Engineer: The target is the phosphatase-like domain-containing beta-lactamase hydrolase-like protein from Pseudomonadota, possibly just one domain of it: MDIKKIDNTLSVSAQIRAEDIPALKDQGFRGIICNRPDGESADQPAFKTMETAATTAGLEIRYVPIINGQVRDEDIALFDHSLRDLPGPILAYCRSGTRSAMLWSLSQARCRPLHEILAATKAAGYDMSGIARQIANHASTDKKDAKIIS

The starting binder is a nanobody: QVQLVESGGGVVQPGRSLRLSCAASGFIDDFDTVGWYRQAPGKQRELVASIDPFGTSINYADSVKGRFTISRDNSKNTMYLQMNSLKPEDTAVYYCARWDFGLIKPDEKYDYWGQGTQVTVSS

Backbone model:
Amino acid sequence: MDIKKIDNTLSVSAQIRAEDIPALKDQGFRGIICNRPDGESADQPAFKTMETAATTAGLEIRYVPIINGQVRDEDIALFDHSLRDLPGPILAYCRSGTRSAMLWSLSQARCRPLHEILAATKAAGYDMSGIARQIANHASTDKKDAKIIS
Amino acid sequence: QVQLVESGGGVVQPGRSLRLSCAASGFIDDFDTVGWYRQAPGKQRELVASIDPFGTSINYADSVKGRFTISRDNSKNTMYLQMNSLKPEDTAVYYCARWDFGLIKPDEKYDYWGQGTQVTVSS
Repeated sequence: MDIKKIDNTLSVSAQIRAEDIPALKDQGFRGIICNRPDGESADQPAFKTMETAATTAGLEIRYVPIINGQVRDEDIALFDHSLRDLPGPILAYCRSGTRSAMLWSLSQARCRPLHEILAATKAAGYDMSGIARQIANHASTDKKDAKIIS
Repeated sequence: QVQLVESGGGVVQPGRSLRLSCAASGFIDDFDTVGWYRQAPGKQRELVASIDPFGTSINYADSVKGRFTISRDNSKNTMYLQMNSLKPEDTAVYYCARWDFGLIKPDEKYDYWGQGTQVTVSS
């Protein structure tokens, strides 16, 4: 299990398994976000299995699935809400962590400069420069749910 | 499932050029990063070059910058490595790979790899 820290609150990873959940709790994680839709791979744990394991271990979990390359404004809003609502530290996962890093980048667009977003994800092992225009565009839309991040 | 097939390897003298091709077949995810790795005998596999699905993030190993050029043609599901000014140190098996967009370092467990093509640079 290879966990990549993006900021003080959020880390991302590739697909985790139910048996990884106790170790996540021991590492101090309190919240989990699943960004991978059920049924992408035959060997993929179902979200319900992950939810049961998380609940048993006393962790909160949210299901915010996105199809690779198809992030909508409502997905970004739900991810942002989950970041605010879950107890931290939070782990978000998908197949490889890329969709989770992409969602974080878009969710931070209105409260962090683009260069800080790109640097944080790059330090975590994710090059988000290919969506820099999309991040900048999201920063310029009307902002009912915008956060102020220090 | 994706199958990757490399071609264009061979034996050349130092200073010459080769062009590697990697053709993909099967179910192709257009939202992939593509790249070339190489492995010399007794060495670990190292990233040589990569290019994102948009052509905006292109990375090269320091040892090949200015000499090698990666490109992709998504309409043919093919990527290329133009290797100029070849040196004996470039001798290796070259592998093409595809992995999720944004990953700087792919994880071999869920990435797609070709079988490899030999490049030998010797006088």

Where do they meet?

Analyst: All structures and outcomes here are computed, and none has been checked by experiment. Numbering is sequential along each chain, without an antibody scheme.

The site is mostly loops, with helical residues including target Thr98, Arg99 and Met102. In the binder's CDR1, Phe31 lies against target Gly69 and Met102, while CDR2 reaches target Asp127 and Gly130. CDR3 stretches from target Arg95 and Ser96 to the loop around Tyr126.

Engineer: What happens with binder aspartate 29 to asparagine and leucine 103 to asparagine?

Analyst: Predicted affinity falls, so the start remains the working design. Asp29 in CDR1 hydrogen-bonds to target Asn68, and Leu103 in CDR3 rests on target Tyr126. A polar amide may suit that ring less well, but the mutant cannot be placed reliably, and neither substitution is isolated.

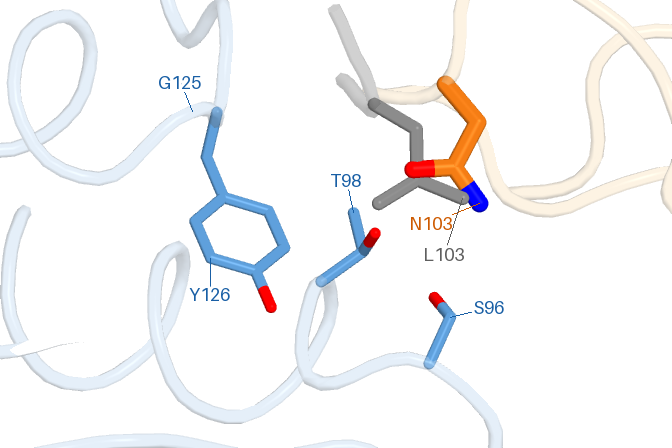
Leucine 103 to asparagine near target Ser96, Thr98 and Tyr126, with the old side chain gray, the new one orange and target residues blue. Only one of the repeated predictions is pictured each time, with dashes for its possible hydrogen bonds; the text counts only contacts that most of the models share.

Engineer: And threonine 33 to serine, aspartate 52 to asparagine and aspartate 100 to glutamine?

Analyst: Predicted affinity rises, and all three enter the working design. Position 33 in CDR1 has no lasting contact either way. In CDR2, Asp52 only grazes target Gly130, whereas Asn52 hydrogen-bonds to its backbone. In CDR3, Gln100 trades a salt bridge to target Arg95 for a hydrogen bond. Meanwhile, binder Asp29 gains a salt bridge to target Arg99. The credit belongs to the combination.

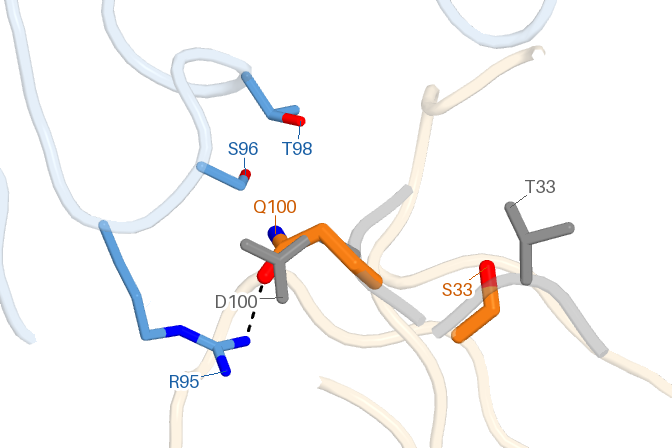
Aspartate 100 to glutamine and threonine 33 to serine, with target Arg95, Ser96 and Thr98.

Engineer: What about glycine 102 to tyrosine?

Analyst: Predicted affinity falls sharply, and glycine stays. This CDR3 residue forms a backbone-to-backbone hydrogen bond with target Asp127. The mutant has no dependable pose; such a close approach probably leaves no room for a ring.

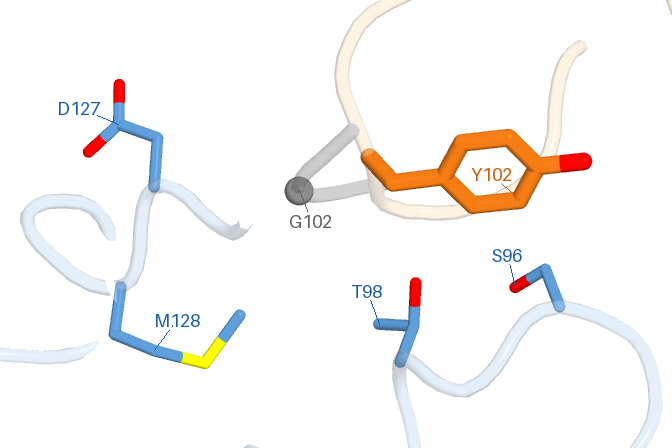
Glycine 102 to tyrosine, laid onto the earlier pose, near target Thr98, Asp127 and Met128.

Engineer: How does phenylalanine 101 to leucine fare?

Analyst: It brings a large fall in predicted affinity and is dropped. Phe101 in CDR3 nestles among target Thr98, Met102, Gly130 and Ile131. Leucine is also hydrophobic, yet no convincing complex emerges, suggesting that the ring's size or flatness matters.

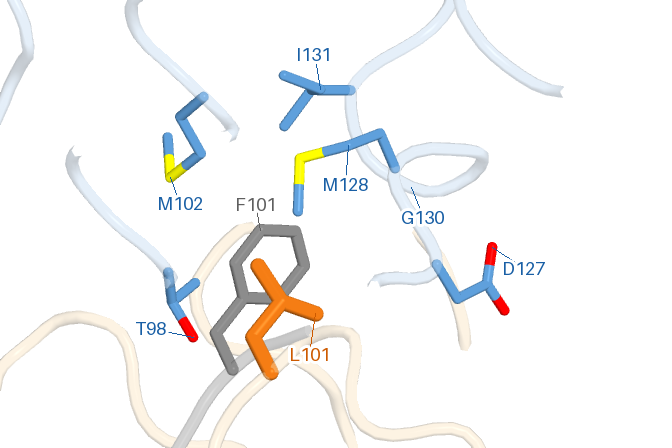
Phenylalanine 101 to leucine among target Thr98, Met102, Gly130 and Ile131.

Engineer: Take phenylalanine 27 to glutamate, aspartate 30 to threonine and phenylalanine 31 to aspartate.

Analyst: Predicted affinity falls, and these CDR1 substitutions are discarded. Position 27 moves from target Glu40 to Ser41 and Ala42, and position 30 loses target Gly69. Phe31 covers a largely nonpolar target patch including Ile66, Val71 and Met102, but Asp31 keeps only target Arg99, forming a salt bridge. Binder Phe101 also loses packing. The new charge pair probably cannot repay the lost hydrophobic contact.

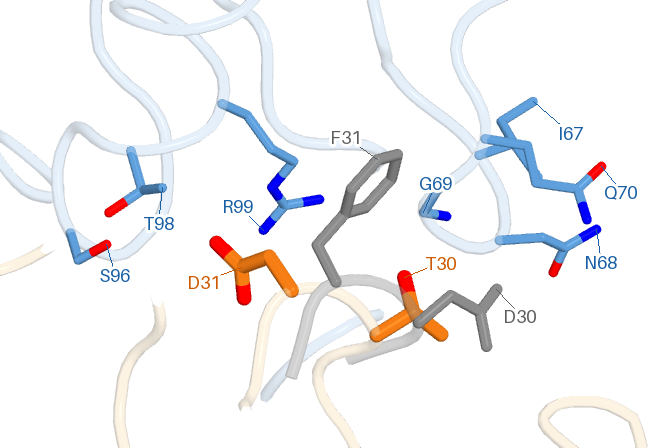
Phenylalanine 31 to aspartate and aspartate 30 to threonine, near target Asn68, Gly69 and Arg99.

Engineer: What follows from aspartate 29 to tyrosine with glycine 102 to lysine?

Analyst: A steep fall in predicted affinity, so neither is kept. Tyrosine cannot reproduce the salt bridges from Asp29 to target Arg95 and Arg99, and lysine may crowd the backbone pairing with target Asp127. Without a trustworthy pose, both explanations are inferences.

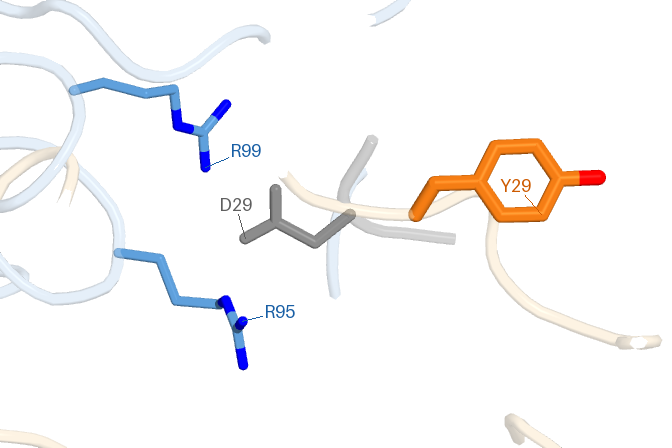
Aspartate 29 to tyrosine, laid onto the earlier pose, beside target Arg95 and Arg99.

Engineer: And aspartate 30 to leucine with lysine 105 to proline?

Analyst: This mutant's predicted affinity rises, making it the working design. Leu30 retains contact with target Asn68 and Gly69, and its backbone now hydrogen-bonds to that asparagine. Position 105 in CDR3 has no consistent target partner before or after. Leucine may sit more comfortably there than a charge, or proline may stiffen its loop; their effects cannot be separated.

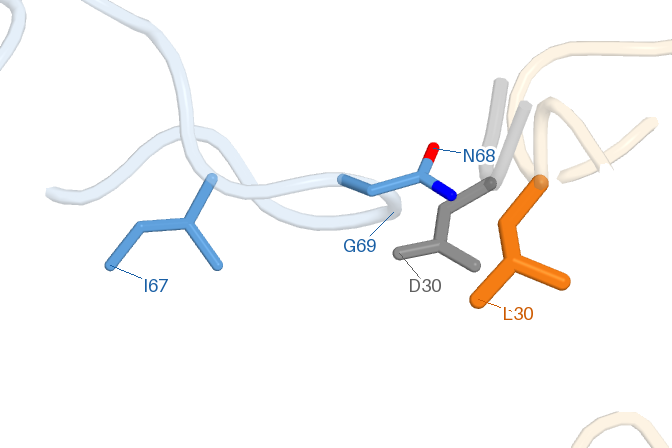
Aspartate 30 to leucine beside target Ile67, Asn68 and Gly69.

Engineer: What do asparagine 52 to threonine and isoleucine 104 to tyrosine do?

Analyst: Predicted affinity falls a long way, and both are rejected. Asn52 now only brushes target Gly130. Ile104 in CDR3 lies along target Gly125, Tyr126 and Asp127, pairing backbones with the glycine. A larger ring might disturb that fit, but the mutant's placement is uncertain, and threonine could contribute.

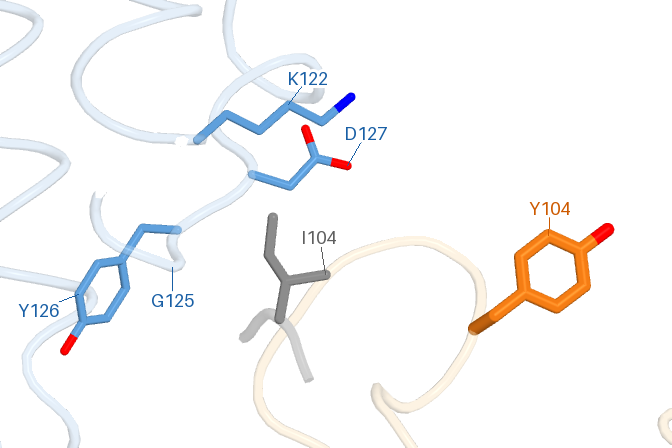
Isoleucine 104 to tyrosine, laid onto the earlier pose, with target Lys122, Gly125, Tyr126 and Asp127.

Engineer: How about phenylalanine 27 to lysine and tyrosine 110 to threonine?

Analyst: Predicted affinity falls heavily, leaving the working design unchanged. Phe27 leans on target Glu40. Tyr110 in CDR3 lies against target Arg95 and Ser96 and hydrogen-bonds to the arginine's backbone. Threonine is probably too short for that role, though no reliable structure shows which loss matters.

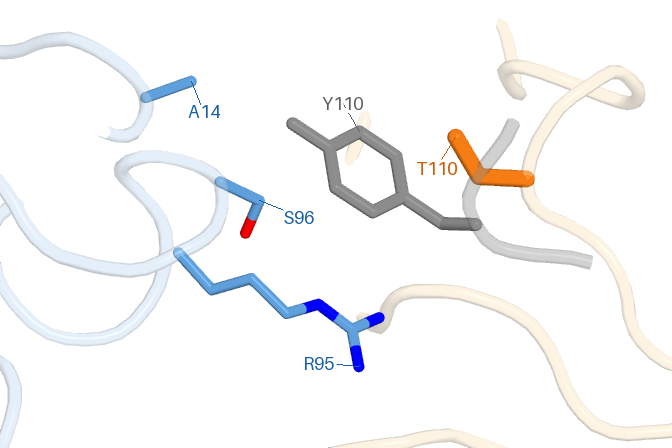
Tyrosine 110 to threonine near target Ala14, Arg95 and Ser96.

Engineer: And glycine 102 to leucine?

Analyst: The fall in predicted affinity is large, so glycine remains. As with tyrosine, no credible pose results. The backbone bond to target Asp127 seems to need glycine's small size, or backbone angles that other residues adopt poorly.

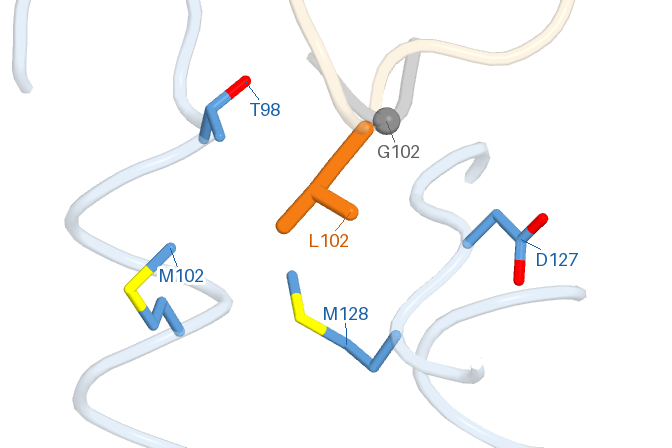
Glycine 102 to leucine near target Thr98, Met102, Asp127 and Met128.

Engineer: What about glutamine 100 to aspartate, restoring the starting residue?

Analyst: Predicted affinity rises, and the working design takes aspartate back. Gln100 hydrogen-bonds to target Arg95 and Ser96, while Asp100 bonds to target Ser96 and Thr98. A short carboxylate may fit these polar residues better, even though binder Phe101 loses target Gly130 and Ile131. Glutamine's earlier arrival in an improved mutant therefore need not mean that it helps.

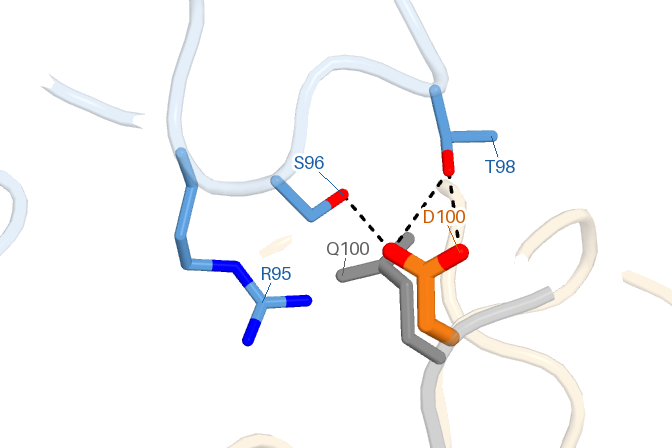
Glutamine 100 to aspartate beside target Arg95, Ser96 and Thr98.

Engineer: Take phenylalanine 27 to arginine, phenylalanine 31 to tyrosine and leucine 103 to tyrosine.

Analyst: Predicted affinity falls steeply, and none is retained. Phe27 meets target Gly39 and Glu40, Phe31 occupies the nonpolar patch, and Leu103 touches target Ser96 and Tyr126. A buried hydroxyl or extra bulk could be costly, but the mutant's position is too uncertain to tell.

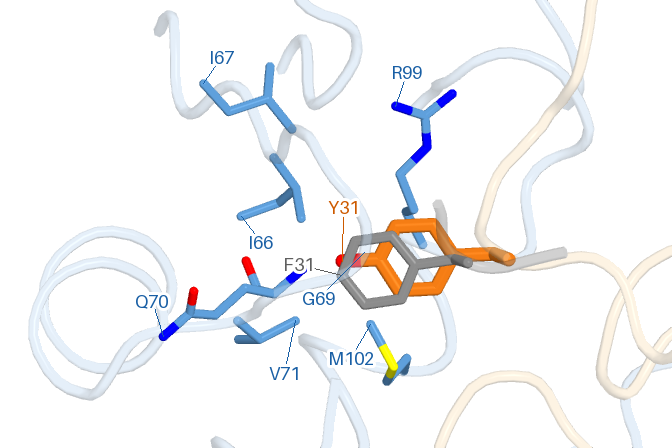
Phenylalanine 31 to tyrosine among target Ile66, Val71, Arg99 and Met102.

Engineer: What comes of phenylalanine 27 to tyrosine with aspartate 100 to glutamate?

Analyst: A large fall in predicted affinity, so both are dropped. Tyr27 preserves phenylalanine's contacts. Glu100 leaves target Thr98 and forms a salt bridge with target Arg95, while binder Asp29 and Asp32 lose theirs to that arginine. The longer acid may compete with its neighbours, although it is not tried alone.

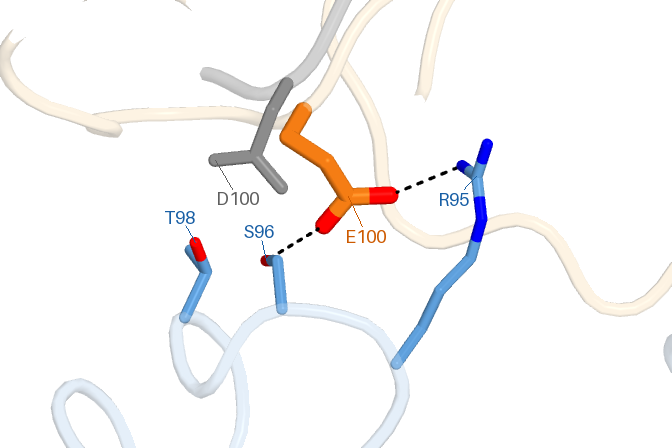
Aspartate 100 to glutamate beside target Arg95, Ser96 and Thr98.

Engineer: And phenylalanine 27 to histidine?

Analyst: Predicted affinity holds about level, and the working design keeps phenylalanine. Histidine still rests on target Gly39 and Glu40, adding a hydrogen bond to the glycine's backbone. That bond may merely offset the cost of taking a polar ring out of water.

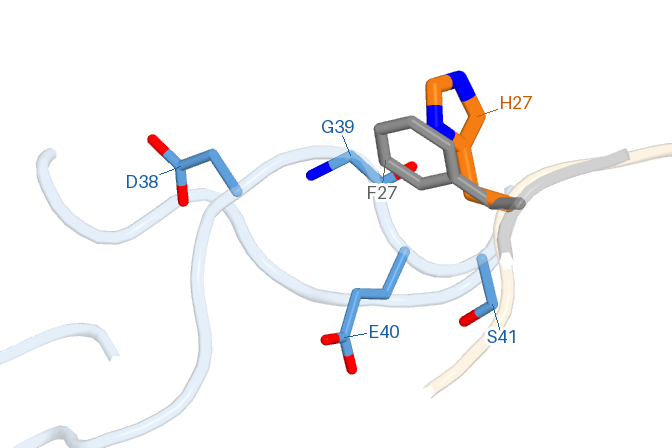
Phenylalanine 27 to histidine near target Asp38, Gly39, Glu40 and Ser41.

Engineer: How do phenylalanine 31 to tryptophan and leucine 103 to serine fare?

Analyst: Predicted affinity falls sharply, and neither carries forward. Trp31 touches the same target residues as phenylalanine. Ser103 only skims target Thr98, Gly125 and Tyr126, giving up leucine's packing. That loss is a plausible cause, though tryptophan could also fit less well.

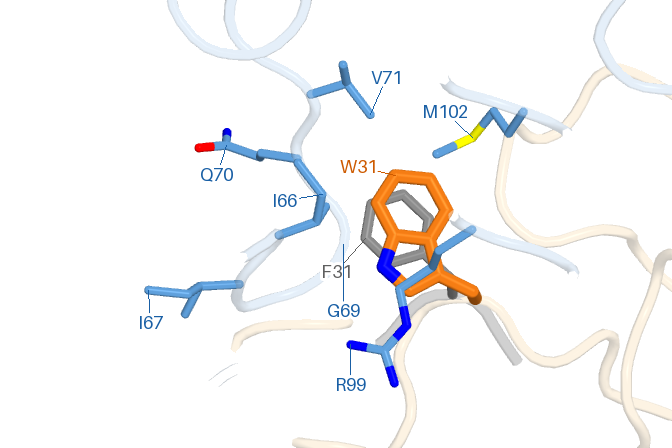
Phenylalanine 31 to tryptophan among target Ile66, Val71, Arg99 and Met102.

Engineer: What about phenylalanine 27 to asparagine, aspartate 32 to tyrosine and phenylalanine 101 to methionine?

Analyst: Predicted affinity falls, and the mutant is set aside. The binder shifts, with Asn27 hydrogen-bonding to target Glu40 and Asn68. In CDR1, Tyr32 replaces a salt bridge to target Arg95 with a hydrogen bond. Met101 loses the ring's packing against target Thr98 and Met128 and scarcely reaches target Asp127. The new contacts apparently do not compensate.

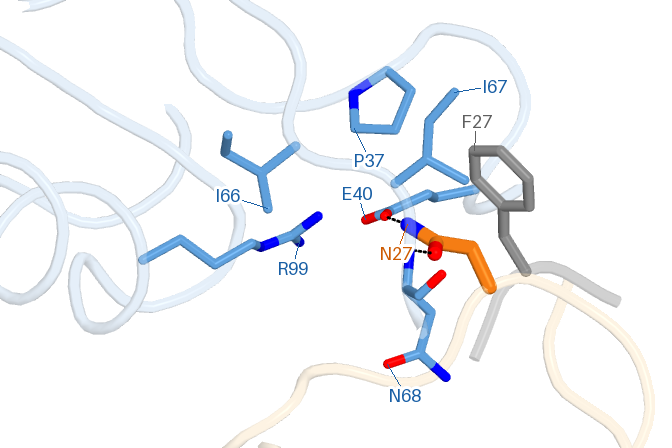
Phenylalanine 27 to asparagine, with the old binder laid onto the new pose, near target Glu40, Ile67 and Asn68.

Engineer: And phenylalanine 54 to tyrosine, aspartate 100 to isoleucine and glycine 102 to proline?

Analyst: Predicted affinity falls greatly, so the working design stands. Phe54 in CDR2 contacts target Met102 and Ile131, where a hydroxyl may be unwelcome. Isoleucine's side chain cannot hydrogen-bond to target Ser96 or Thr98, and proline may disrupt the backbone pairing with target Asp127. With no settled pose, any could be responsible.

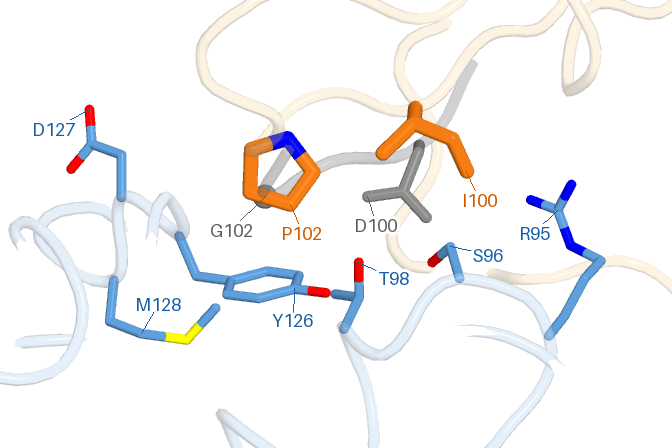
Glycine 102 to proline and aspartate 100 to isoleucine, near target Ser96, Thr98 and Asp127.

Engineer: What does aspartate 29 to leucine do?

Analyst: Predicted affinity falls, and aspartate stays. The salt bridges to target Arg95 and Arg99 disappear, and leucine finds no stable partner. Binder Arg98 also ends up near target Arg95, suggesting that the acid helps balance a crowd of positive charges.

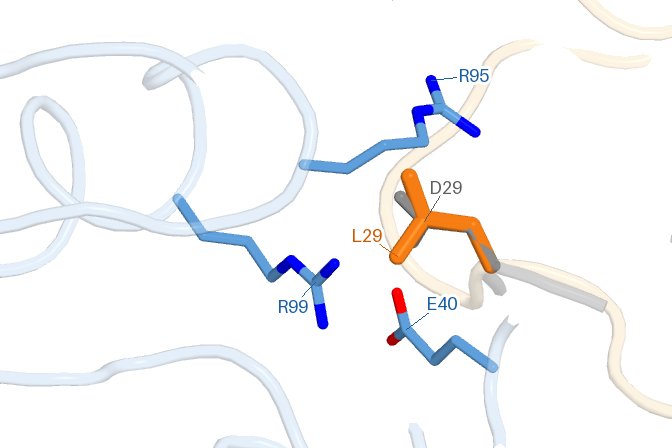
Aspartate 29 to leucine near target Glu40, Arg95 and Arg99.

Engineer: Which design comes out best overall?

Analyst: The one carrying aspartate 30 to leucine, threonine 33 to serine, aspartate 52 to asparagine and lysine 105 to proline. Its predicted affinity is far above the start's, and its interface is modelled with confidence: QVQLVESGGGVVQPGRSLRLSCAASGFIDLFDSVGWYRQAPGKQRELVASINPFGTSINYADSVKGRFTISRDNSKNTMYLQMNSLKPEDTAVYYCARWDFGLIPPDEKYDYWGQGTQVTVSS

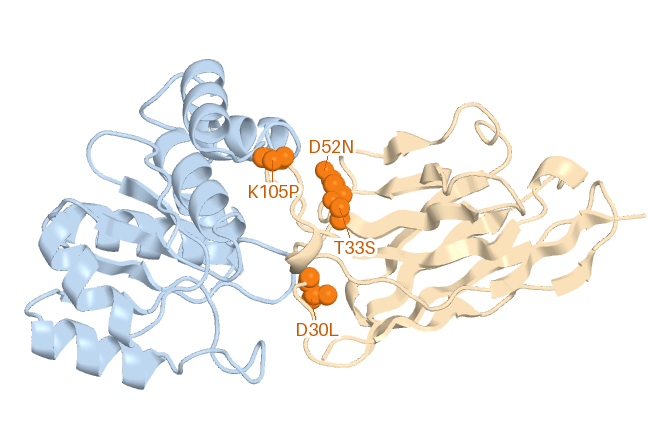
The final complex, with the target pale blue, the binder pale orange and side chains that differ from the start as orange spheres.

Engineer: What does this target want from a binder?

Analyst: The predictions favor aspartates at binder positions 29 and 32, facing the target's Arg95 and Arg99 region, and at 100, facing target Ser96 and Thr98. Hydrophobic packing comes from binder Phe31, Phe54 and Phe101 around target Thr98 and Met102, and from binder Leu103 and Ile104 along target Tyr126. Binder Tyr110 covers target Arg95 and Ser96, and binder Gly102 lets the backbones pair.

The clearest evidence, from single substitutions, supports binder Asp29, Asp100, Phe101 and Gly102, while position 27 tolerates histidine. The predictions argue against adding bulk at 102, removing the ring at 101 or losing the acid at 29 and, less directly, against lengthening the acid at 100 or putting small polar residues at 31 and 103.